# Side-chain swaps in an antibody Fv against a nucleoid-associated protein

The target is a nucleoid-associated protein from a marine sediment metagenome, possibly a single domain: MNKKIVGESGAGLVKITLNYLGKAIQVEIDDLIFKETDKQLVSDLFVAALNNVFEKYDTIIKEQIAKTYGIGKNTSLPPLMPGTNGFKN

The starting antibody Fv is: VH: QVQLKQSGPGLVQPSQSLSITCTVSGFSLTSYIVHWVRQSPGKGLEWLGVIWSGGSTSYNTPFTSRLSINKDNSKSQVFFKMNSLQSNDTAIYYCARGPTDYDPLFDYWGQGTLVTVSA VL: DILLTQSPVILSVSPGERVSFSCRASQSVSIALHWYQQRTNGSPRLLIKYIKKLESGIPSRFSGSGSGTDFTLSINSVESEDIADYYCQQSRRSPTTFGAGTKLELK

A model of the two together, with the target as the first chain:
Amino acid sequence: MNKKIVGESGAGLVKITLNYLGKAIQVEIDDLIFKETDKQLVSDLFVAALNNVFEKYDTIIKEQIAKTYGIGKNTSLPPLMPGTNGFKN
Amino acid sequence: QVQLKQSGPGLVQPSQSLSITCTVSGFSLTSYIVHWVRQSPGKGLEWLGVIWSGGSTSYNTPFTSRLSINKDNSKSQVFFKMNSLQSNDTAIYYCARGPTDYDPLFDYWGQGTLVTVSA
Amino acid sequence: DILLTQSPVILSVSPGERVSFSCRASQSVSIALHWYQQRTNGSPRLLIKYIKKLESGIPSRFSGSGSGTDFTLSINSVESEDIADYYCQQSRRSPTTFGAGTKLELK
């Protein structure tokens, strides 16, 4: 499918795209962070973008399942991806 | 359209508690985070704390013993409470939206609540 | 805590002039430096994030530059609506901190 789920961090400095099968298909990295020497900051941005896209994936796919297979208890499904309720700081 | 609208008191007696409700619209509290920042003549803009999208909190160290932030996602409300106010807590208190669960950026701000603590 | 020192305290200019605001950090904040505008009786407004990325809806006459510890906000042609206080903010280290501000006024 051509449908995509995009997570981001740093207000767009890192973007990670999954397809509806949960496979990562693209990473976009702003030029600003390529010159950055603070490796911990860059690593933190990638972690945040991953967690953001995992949360979006879980929400979107649960909604898609509910629409496709009708009304039931599908909205109470367990998390589909690791870290969908992860916190930062 | 994104809005943060604050309720709140004007005059507070020393040692009493401050409570402010921030009612948000145009976004979900399950997707965005809310920070609290105050602005005073003595210390300028000062970050106080945050409630994350998942409901956990982080507070600036000087306030950890007297600050409590809570929210009700279904009512789109964030509740700020600070105990044991003194005259140096006189400030304008803001709620502000952070666009992600990372880096405290404040892309939308409430109108502010002026809090005066009598001497 | 990271101290942000803004200079000068007051900038007085005529409309159409170019102005620059300085922000200096007590230690490196990498790219995590942001700028806010606050008009009289208003709330702060995000202008620029991550040194130079213009927030949506902000006029292109605003720009940012710098690195590490020294940062600059510029307005290439000041308009009357730009009269405000301007603040820098670092988000590299907790707690996030702000500068004391620079006031822009008309001559």

The site comprises target Ser9, Gly10, Ala11 and Leu13, a largely helical stretch from Asp30 to Ala48, and the terminal Lys88 and Asn89. Numbering is sequential along each chain. All structures are computed, and each outcome comes from a prediction model's rating of the interface, not from an experiment. Each trial modifies the reference, the best design so far. The first reference is the starting Fv, which the model cannot place confidently.

## Trial 1: light-chain serine 30 to alanine

This swap ranks better and becomes the reference. The Fv now has a defined pose, with Ala30 in CDR-L1 grazing target Glu36, Asp38 and Leu41. A methyl group may fit here better than a hydroxyl-bearing side chain, but such light contact explains little.

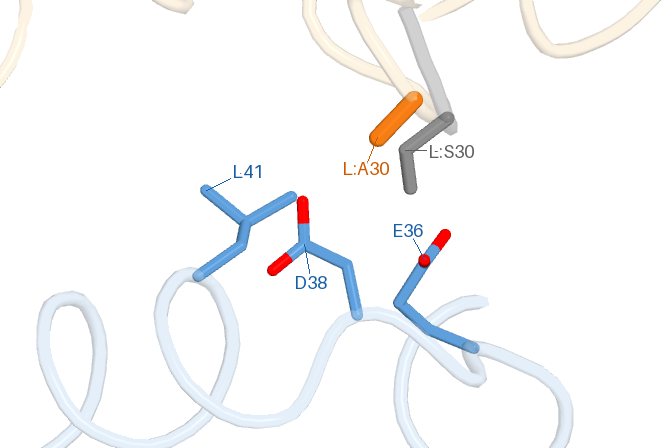
Light-chain serine 30 (gray) to alanine (orange), with target Glu36, Asp38 and Leu41 (blue). Only one of the repeated predictions is pictured each time, with dashes for its possible hydrogen bonds; the discussion ignores those that don't recur across predictions.

## Trial 2: heavy-chain serine 53 to glycine; light-chain tyrosine 50 to methionine

The pair ranks far worse, with no reliable pose. In the reference, Tyr50 in CDR-L2 rests against target Gly10 and Leu13, while Ser53 in CDR-H2 only brushes target Glu55. Losing the flat ring is a plausible cause, although neither swap is tested alone.

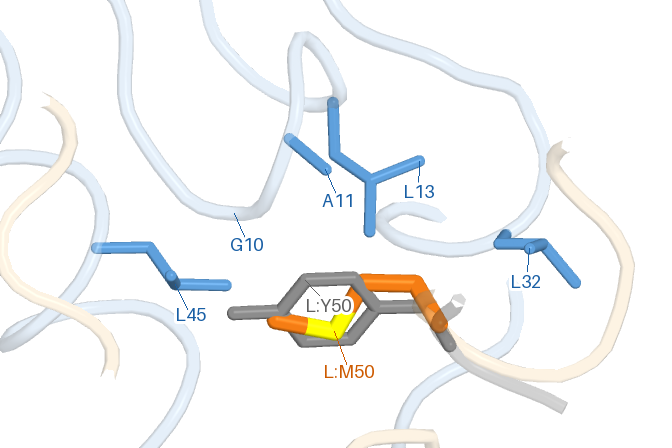
Light-chain tyrosine 50 to methionine, with target Gly10, Ala11, Leu13, Leu32 and Leu45.

## Trial 3: heavy-chain tyrosine 102 to asparagine, aspartate 103 to glutamate and leucine 105 to alanine; light-chain isoleucine 31 to leucine

Predicted binding is greatly reduced, and the pose becomes uncertain. In the reference CDR-H3, Tyr102 covers target Asp44, Leu45 and Ala48, Asp103 hydrogen-bonds to the backbone of target Gly10 and Ala11, and Leu105 skims Ala11. Light-chain Ile31 meets target Leu41. Asparagine offers less packing surface and glutamate may overreach the backbone, but their effects cannot be separated.

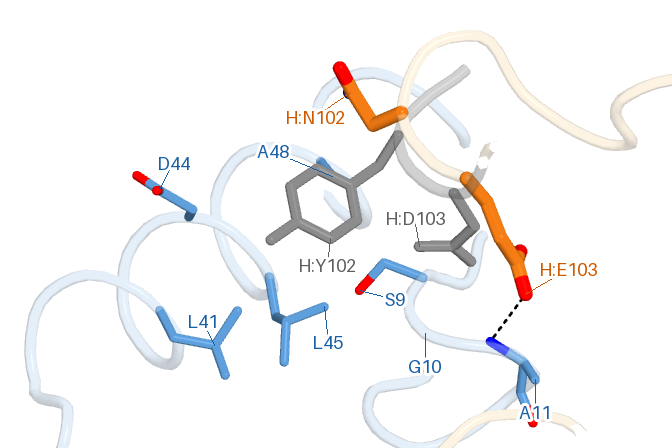
Heavy-chain tyrosine 102 to asparagine and aspartate 103 to glutamate, with target Ser9 to Ala11, Leu41, Asp44, Leu45 and Ala48.

## Trial 4: heavy-chain tryptophan 52 to asparagine and serine 53 to glycine; light-chain tyrosine 50 to phenylalanine and arginine 92 to glycine

This set comes out far behind in the prediction and cannot be placed confidently. Glycine cannot reproduce the salt bridge from Arg92 in CDR-L3 to target Asp38, or its packing on target Leu41. Trp52 has only marginal contact to lose, with target Phe87, and Phe50 keeps a ring but lacks the hydroxyl.

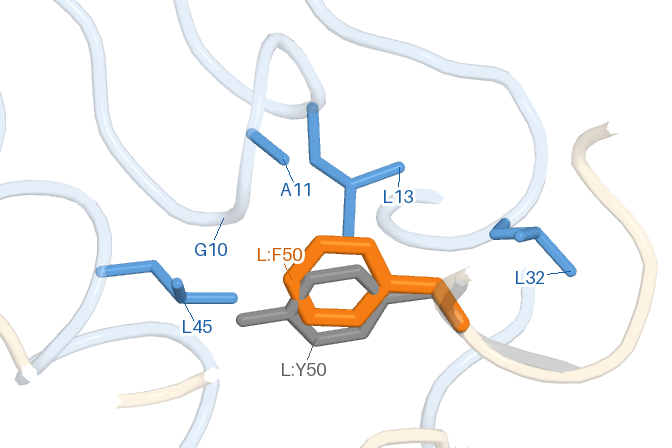
Light-chain tyrosine 50 to phenylalanine, overlaid on the reference pose, with target Gly10, Ala11, Leu13, Leu32 and Leu45.

## Trial 5: heavy-chain serine 53 to aspartate; light-chain isoleucine 31 to valine, tyrosine 50 to phenylalanine and serine 94 to lysine

These swaps are far inferior by the score and leave no dependable pose. Both serines are peripheral, near target Glu55 and Asn89 respectively. Valine shortens the side chain facing target Leu41, and Tyr50 again loses its hydroxyl, so even conservative trimming may matter.

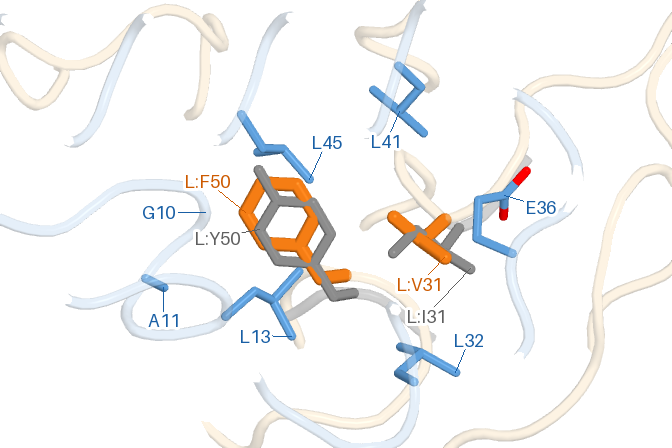
Light-chain tyrosine 50 to phenylalanine and isoleucine 31 to valine, with target Gly10, Ala11, Leu13, Leu32, Glu36, Leu41 and Leu45.

## Trial 6: light-chain isoleucine 31 to leucine and arginine 92 to asparagine

The pair is predicted to be severely damaging, and the model no longer settles on a pose. Both original residues press against target Leu41. Leucine branches differently, and neutral asparagine cannot form the salt bridge with target Asp38.

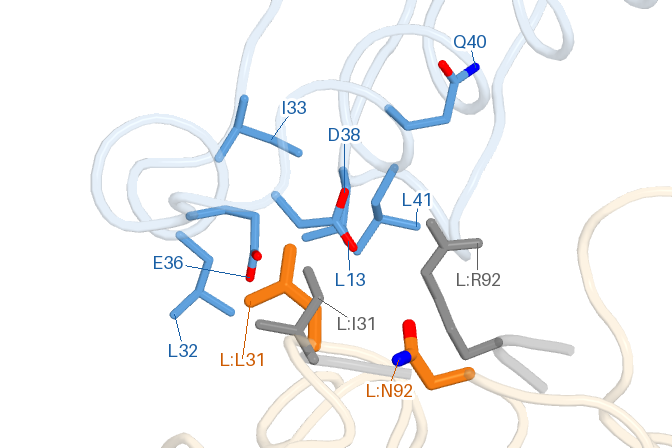
Light-chain isoleucine 31 to leucine and arginine 92 to asparagine, with target Leu13, Leu32, Ile33, Glu36, Asp38, Gln40 and Leu41.

## Trial 7: heavy-chain glycine 98 to glutamine

Predicted binding is essentially unchanged, so the reference stands. Neither residue at this CDR-H3 position makes lasting target contact, which probably explains the tolerance. Elsewhere, light-chain Tyr50 gains contact with target Ala11, and light-chain Lys53 leaves target Leu32.

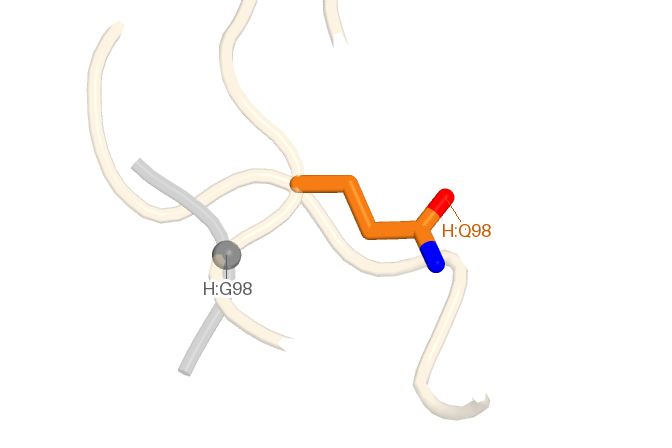
Heavy-chain glycine 98 to glutamine, with no target residue close enough to draw.

## Trial 8: heavy-chain serine 53 to proline and tyrosine 102 to serine; light-chain lysine 49 to isoleucine and arginine 92 to tyrosine

The variant ranks far worse and lacks a credible pose. It gives up the Tyr102 ring on the target helix, the Arg92 charge at target Asp38, and framework Lys49, which lies against target Ala11. Proline may also strain CDR-H2. Any of these could contribute.

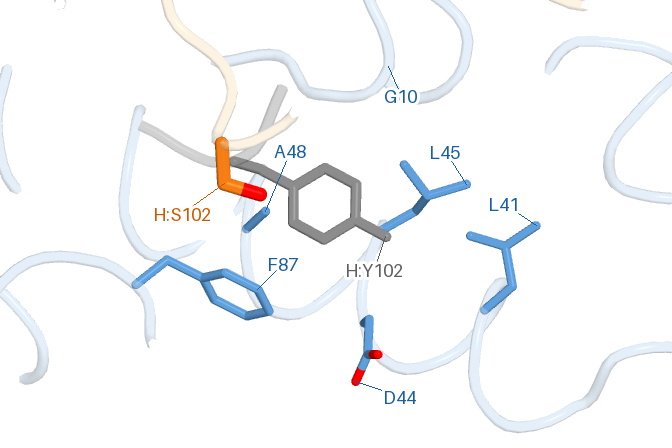
Heavy-chain tyrosine 102 to serine, overlaid on the reference pose, with target Gly10, Leu41, Asp44, Leu45, Ala48 and Phe87.

## Trial 9: heavy-chain glycine 98 to glutamine and leucine 105 to tyrosine; light-chain isoleucine 51 to leucine and lysine 52 to arginine

This set comes out ahead in the prediction, and all four swaps enter the reference. In CDR-L2, Leu51 reaches target Leu32, which isoleucine does not steadily touch. Arg52 keeps lysine's packing on Leu32 and adds a salt bridge to target Asp30. Tyr105 sits more fully on target Ala11, while Gln98 still makes no stable contact.

The pose also shifts. Heavy-chain Gly54 gains a backbone hydrogen bond with target Asn89, and heavy-chain Asp101 escapes the like charge of target Glu55. Heavy-chain Tyr102 loses target Leu45, and light-chain Lys53 loses Leu32. Better packing and charge pairing probably help, but no single swap can be credited.

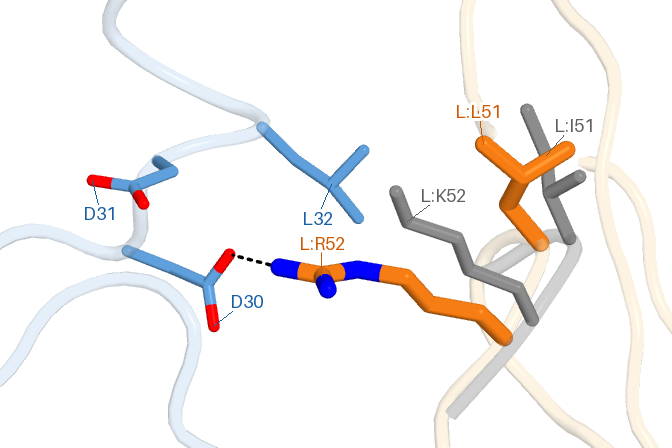
Light-chain lysine 52 to arginine and isoleucine 51 to leucine, with target Asp30, Asp31 and Leu32.

## Trial 10: heavy-chain proline 104 to valine; light-chain alanine 32 to valine

Predicted binding is greatly improved, and the pair joins the reference. Val32 in CDR-L1 reaches target Leu41, which alanine does not, plausibly filling a hydrophobic gap. Position 104 stays off the target, though removing proline could reshape CDR-H3. Heavy-chain Tyr102 regains target Leu45 and light-chain Lys53 gains target Ala11. Heavy-chain Asp103 loses its Ala11 bond and Gly10 packing but keeps its Gly10 bond.

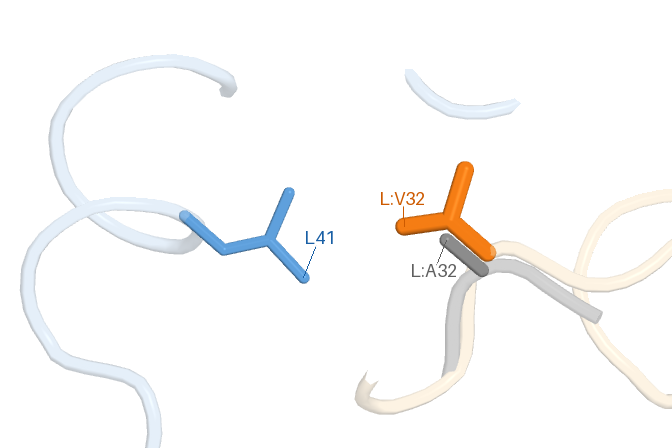
Light-chain alanine 32 to valine, with target Leu41.

## Trial 11: heavy-chain glycine 54 to alanine and tyrosine 102 to asparagine

The pair is inferior by the score. Ala54 lacks glycine's backbone bond to target Asn89. Asn102 retains target Ala48 but loses Asp44 and Leu45, suggesting that a small amide cannot span this helix face. Heavy-chain Asp103 recovers its earlier contacts, apparently without compensating.

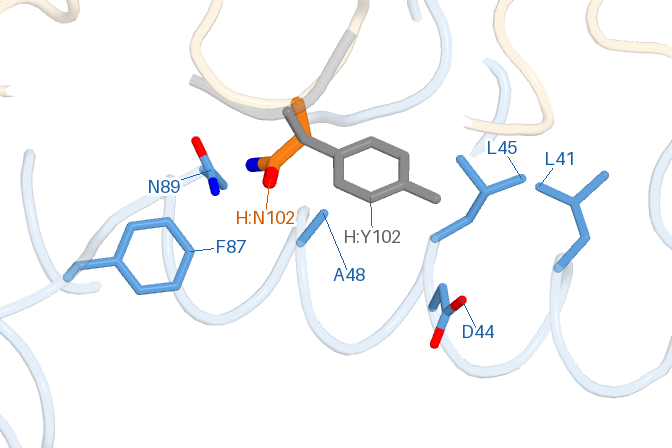
Heavy-chain tyrosine 102 to asparagine, with target Leu41, Asp44, Leu45, Ala48, Phe87 and Asn89.

## Trial 12: heavy-chain tryptophan 52 to threonine and aspartate 103 to asparagine

These swaps rank far worse. Thr52 loses the packing that tryptophan now makes on target Asn89. Asn103 gives up the bond to target Gly10 and merely grazes target Leu41 and Leu45. Heavy-chain Asp101 takes over, bonding to the Gly10 and Ala11 backbone, which suggests that this loop attracts a carboxylate.

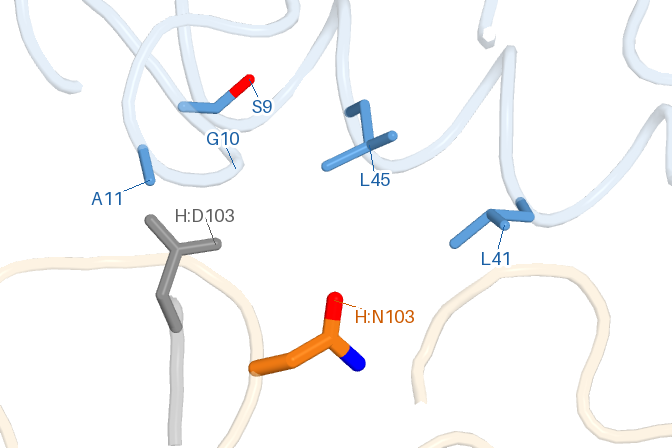
Heavy-chain aspartate 103 to asparagine, with target Ser9 to Ala11, Leu41 and Leu45.

## Trial 13: heavy-chain serine 56 to tryptophan and tyrosine 102 to leucine; light-chain lysine 49 to leucine and arginine 92 to glycine

Predicted binding is sharply reduced, with no trustworthy pose. Tryptophan adds bulk where Ser56 just touches target Asn89. The other swaps replace residues contacting the target helix, Ala11 and Asp38, so the cause is unresolved.

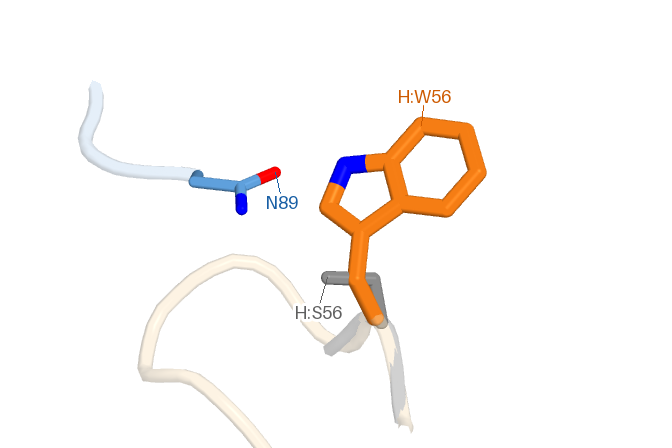
Heavy-chain serine 56 to tryptophan, overlaid on the reference pose, with target Asn89.

## Trial 14: heavy-chain aspartate 103 to glutamate; light-chain alanine 30 to leucine

The pair falls far behind in the prediction, and the pose is undetermined. Both side chains grow where the reference already makes contact: Asp103 at target Gly10, and Ala30 now against target Asp38. Crowding at either is plausible.

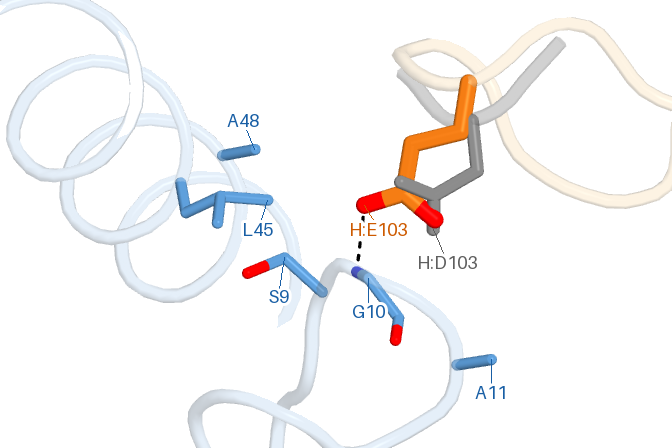
Heavy-chain aspartate 103 to glutamate, with target Ser9 to Ala11, Leu45 and Ala48.

## Trial 15: heavy-chain serine 53 to asparagine and glycine 54 to glutamine

These swaps are predicted to be tolerated, ranking about level, and are not kept. Ser53's faint contact with target Lys88 and Asn89 disappears, as does the Gly54 backbone bond. That bond thus seems dispensable, pointing to Tyr102 as the likelier loss in trial 11.

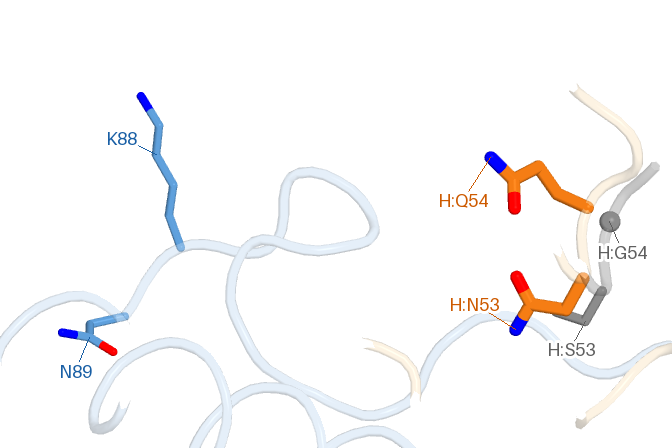
Heavy-chain serine 53 to asparagine and glycine 54 to glutamine, with target Lys88 and Asn89.

## Trial 16: heavy-chain serine 53 to arginine and aspartate 103 to asparagine; light-chain alanine 30 to methionine and arginine 52 to glutamate

The set is far inferior by the score, and placement is unreliable. Glu52 puts a negative charge where arginine pairs with target Asp30, and Arg53 may be repelled by target Lys88. Position 103 again loses its carboxylate and position 30 again grows, so several causes are possible.

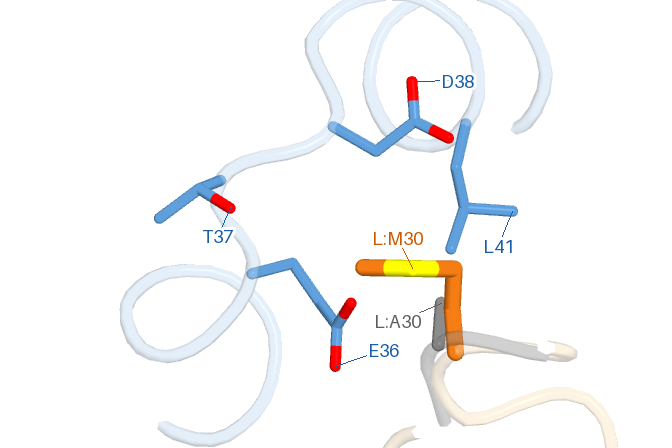
Light-chain alanine 30 to methionine, with target Glu36, Thr37, Asp38 and Leu41.

## Trial 17: heavy-chain serine 53 to aspartate; light-chain arginine 92 to serine

This pair is predicted to be highly damaging. Neither new residue holds the target, although heavy-chain Asp103 regains its Gly10 packing and Ala11 bond. Since position 53 tolerates asparagine in trial 15, losing Arg92's contacts with target Asp38 and Leu41 is the likelier cause, though aspartate's charge may contribute.

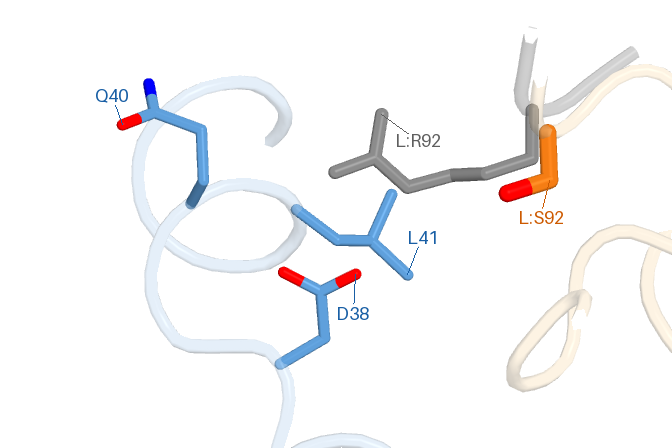
Light-chain arginine 92 to serine, with target Asp38, Gln40 and Leu41.

## The final design

The best design is that of trial 10: VH: QVQLKQSGPGLVQPSQSLSITCTVSGFSLTSYIVHWVRQSPGKGLEWLGVIWSGGSTSYNTPFTSRLSINKDNSKSQVFFKMNSLQSNDTAIYYCARQPTDYDVYFDYWGQGTLVTVSA VL: DILLTQSPVILSVSPGERVSFSCRASQSVAIVLHWYQQRTNGSPRLLIKYLRKLESGIPSRFSGSGSGTDFTLSINSVESEDIADYYCQQSRRSPTTFGAGTKLELK

It carries heavy-chain Gln98, Val104 and Tyr105 and light-chain Ala30, Val32, Leu51 and Arg52. It ranks far better than the start and has a confidently predicted interface.

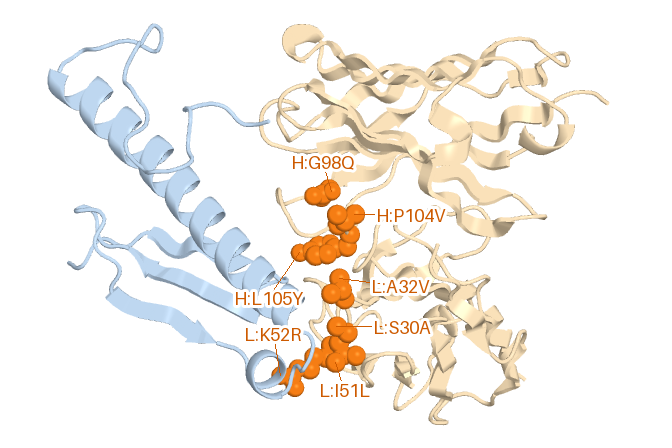
The final complex, with the target pale blue, the binder pale orange and side chains differing from the start as orange spheres.

## What the predictions favor

The predictions favor hydrophobic packing bordered by positive charge. On the light chain, Ile31 and Leu51 cover target Leu32, Val32 meets Leu41, and Tyr50 spans Gly10, Leu13 and Leu45. Arg52 and Lys53 pair with target Asp30, Arg92 pairs with Asp38, and Lys49 rests on Ala11. Position 30 appears best kept small.

On the heavy chain, they favor a large ring at 102 against target Asp44, Leu45 and Ala48, and a short carboxylate at 103 for the Gly10 backbone. Trp52, Gly54 and Gly55 contact target Asn89, although positions 53 and 54 show some tolerance.

The changes to avoid are replacing either tyrosine, removing or reversing the arginine charges, lengthening or neutralizing heavy-chain Asp103, and enlarging light-chain Ala30. These cautions are inferred from combined swaps, not from individual tests.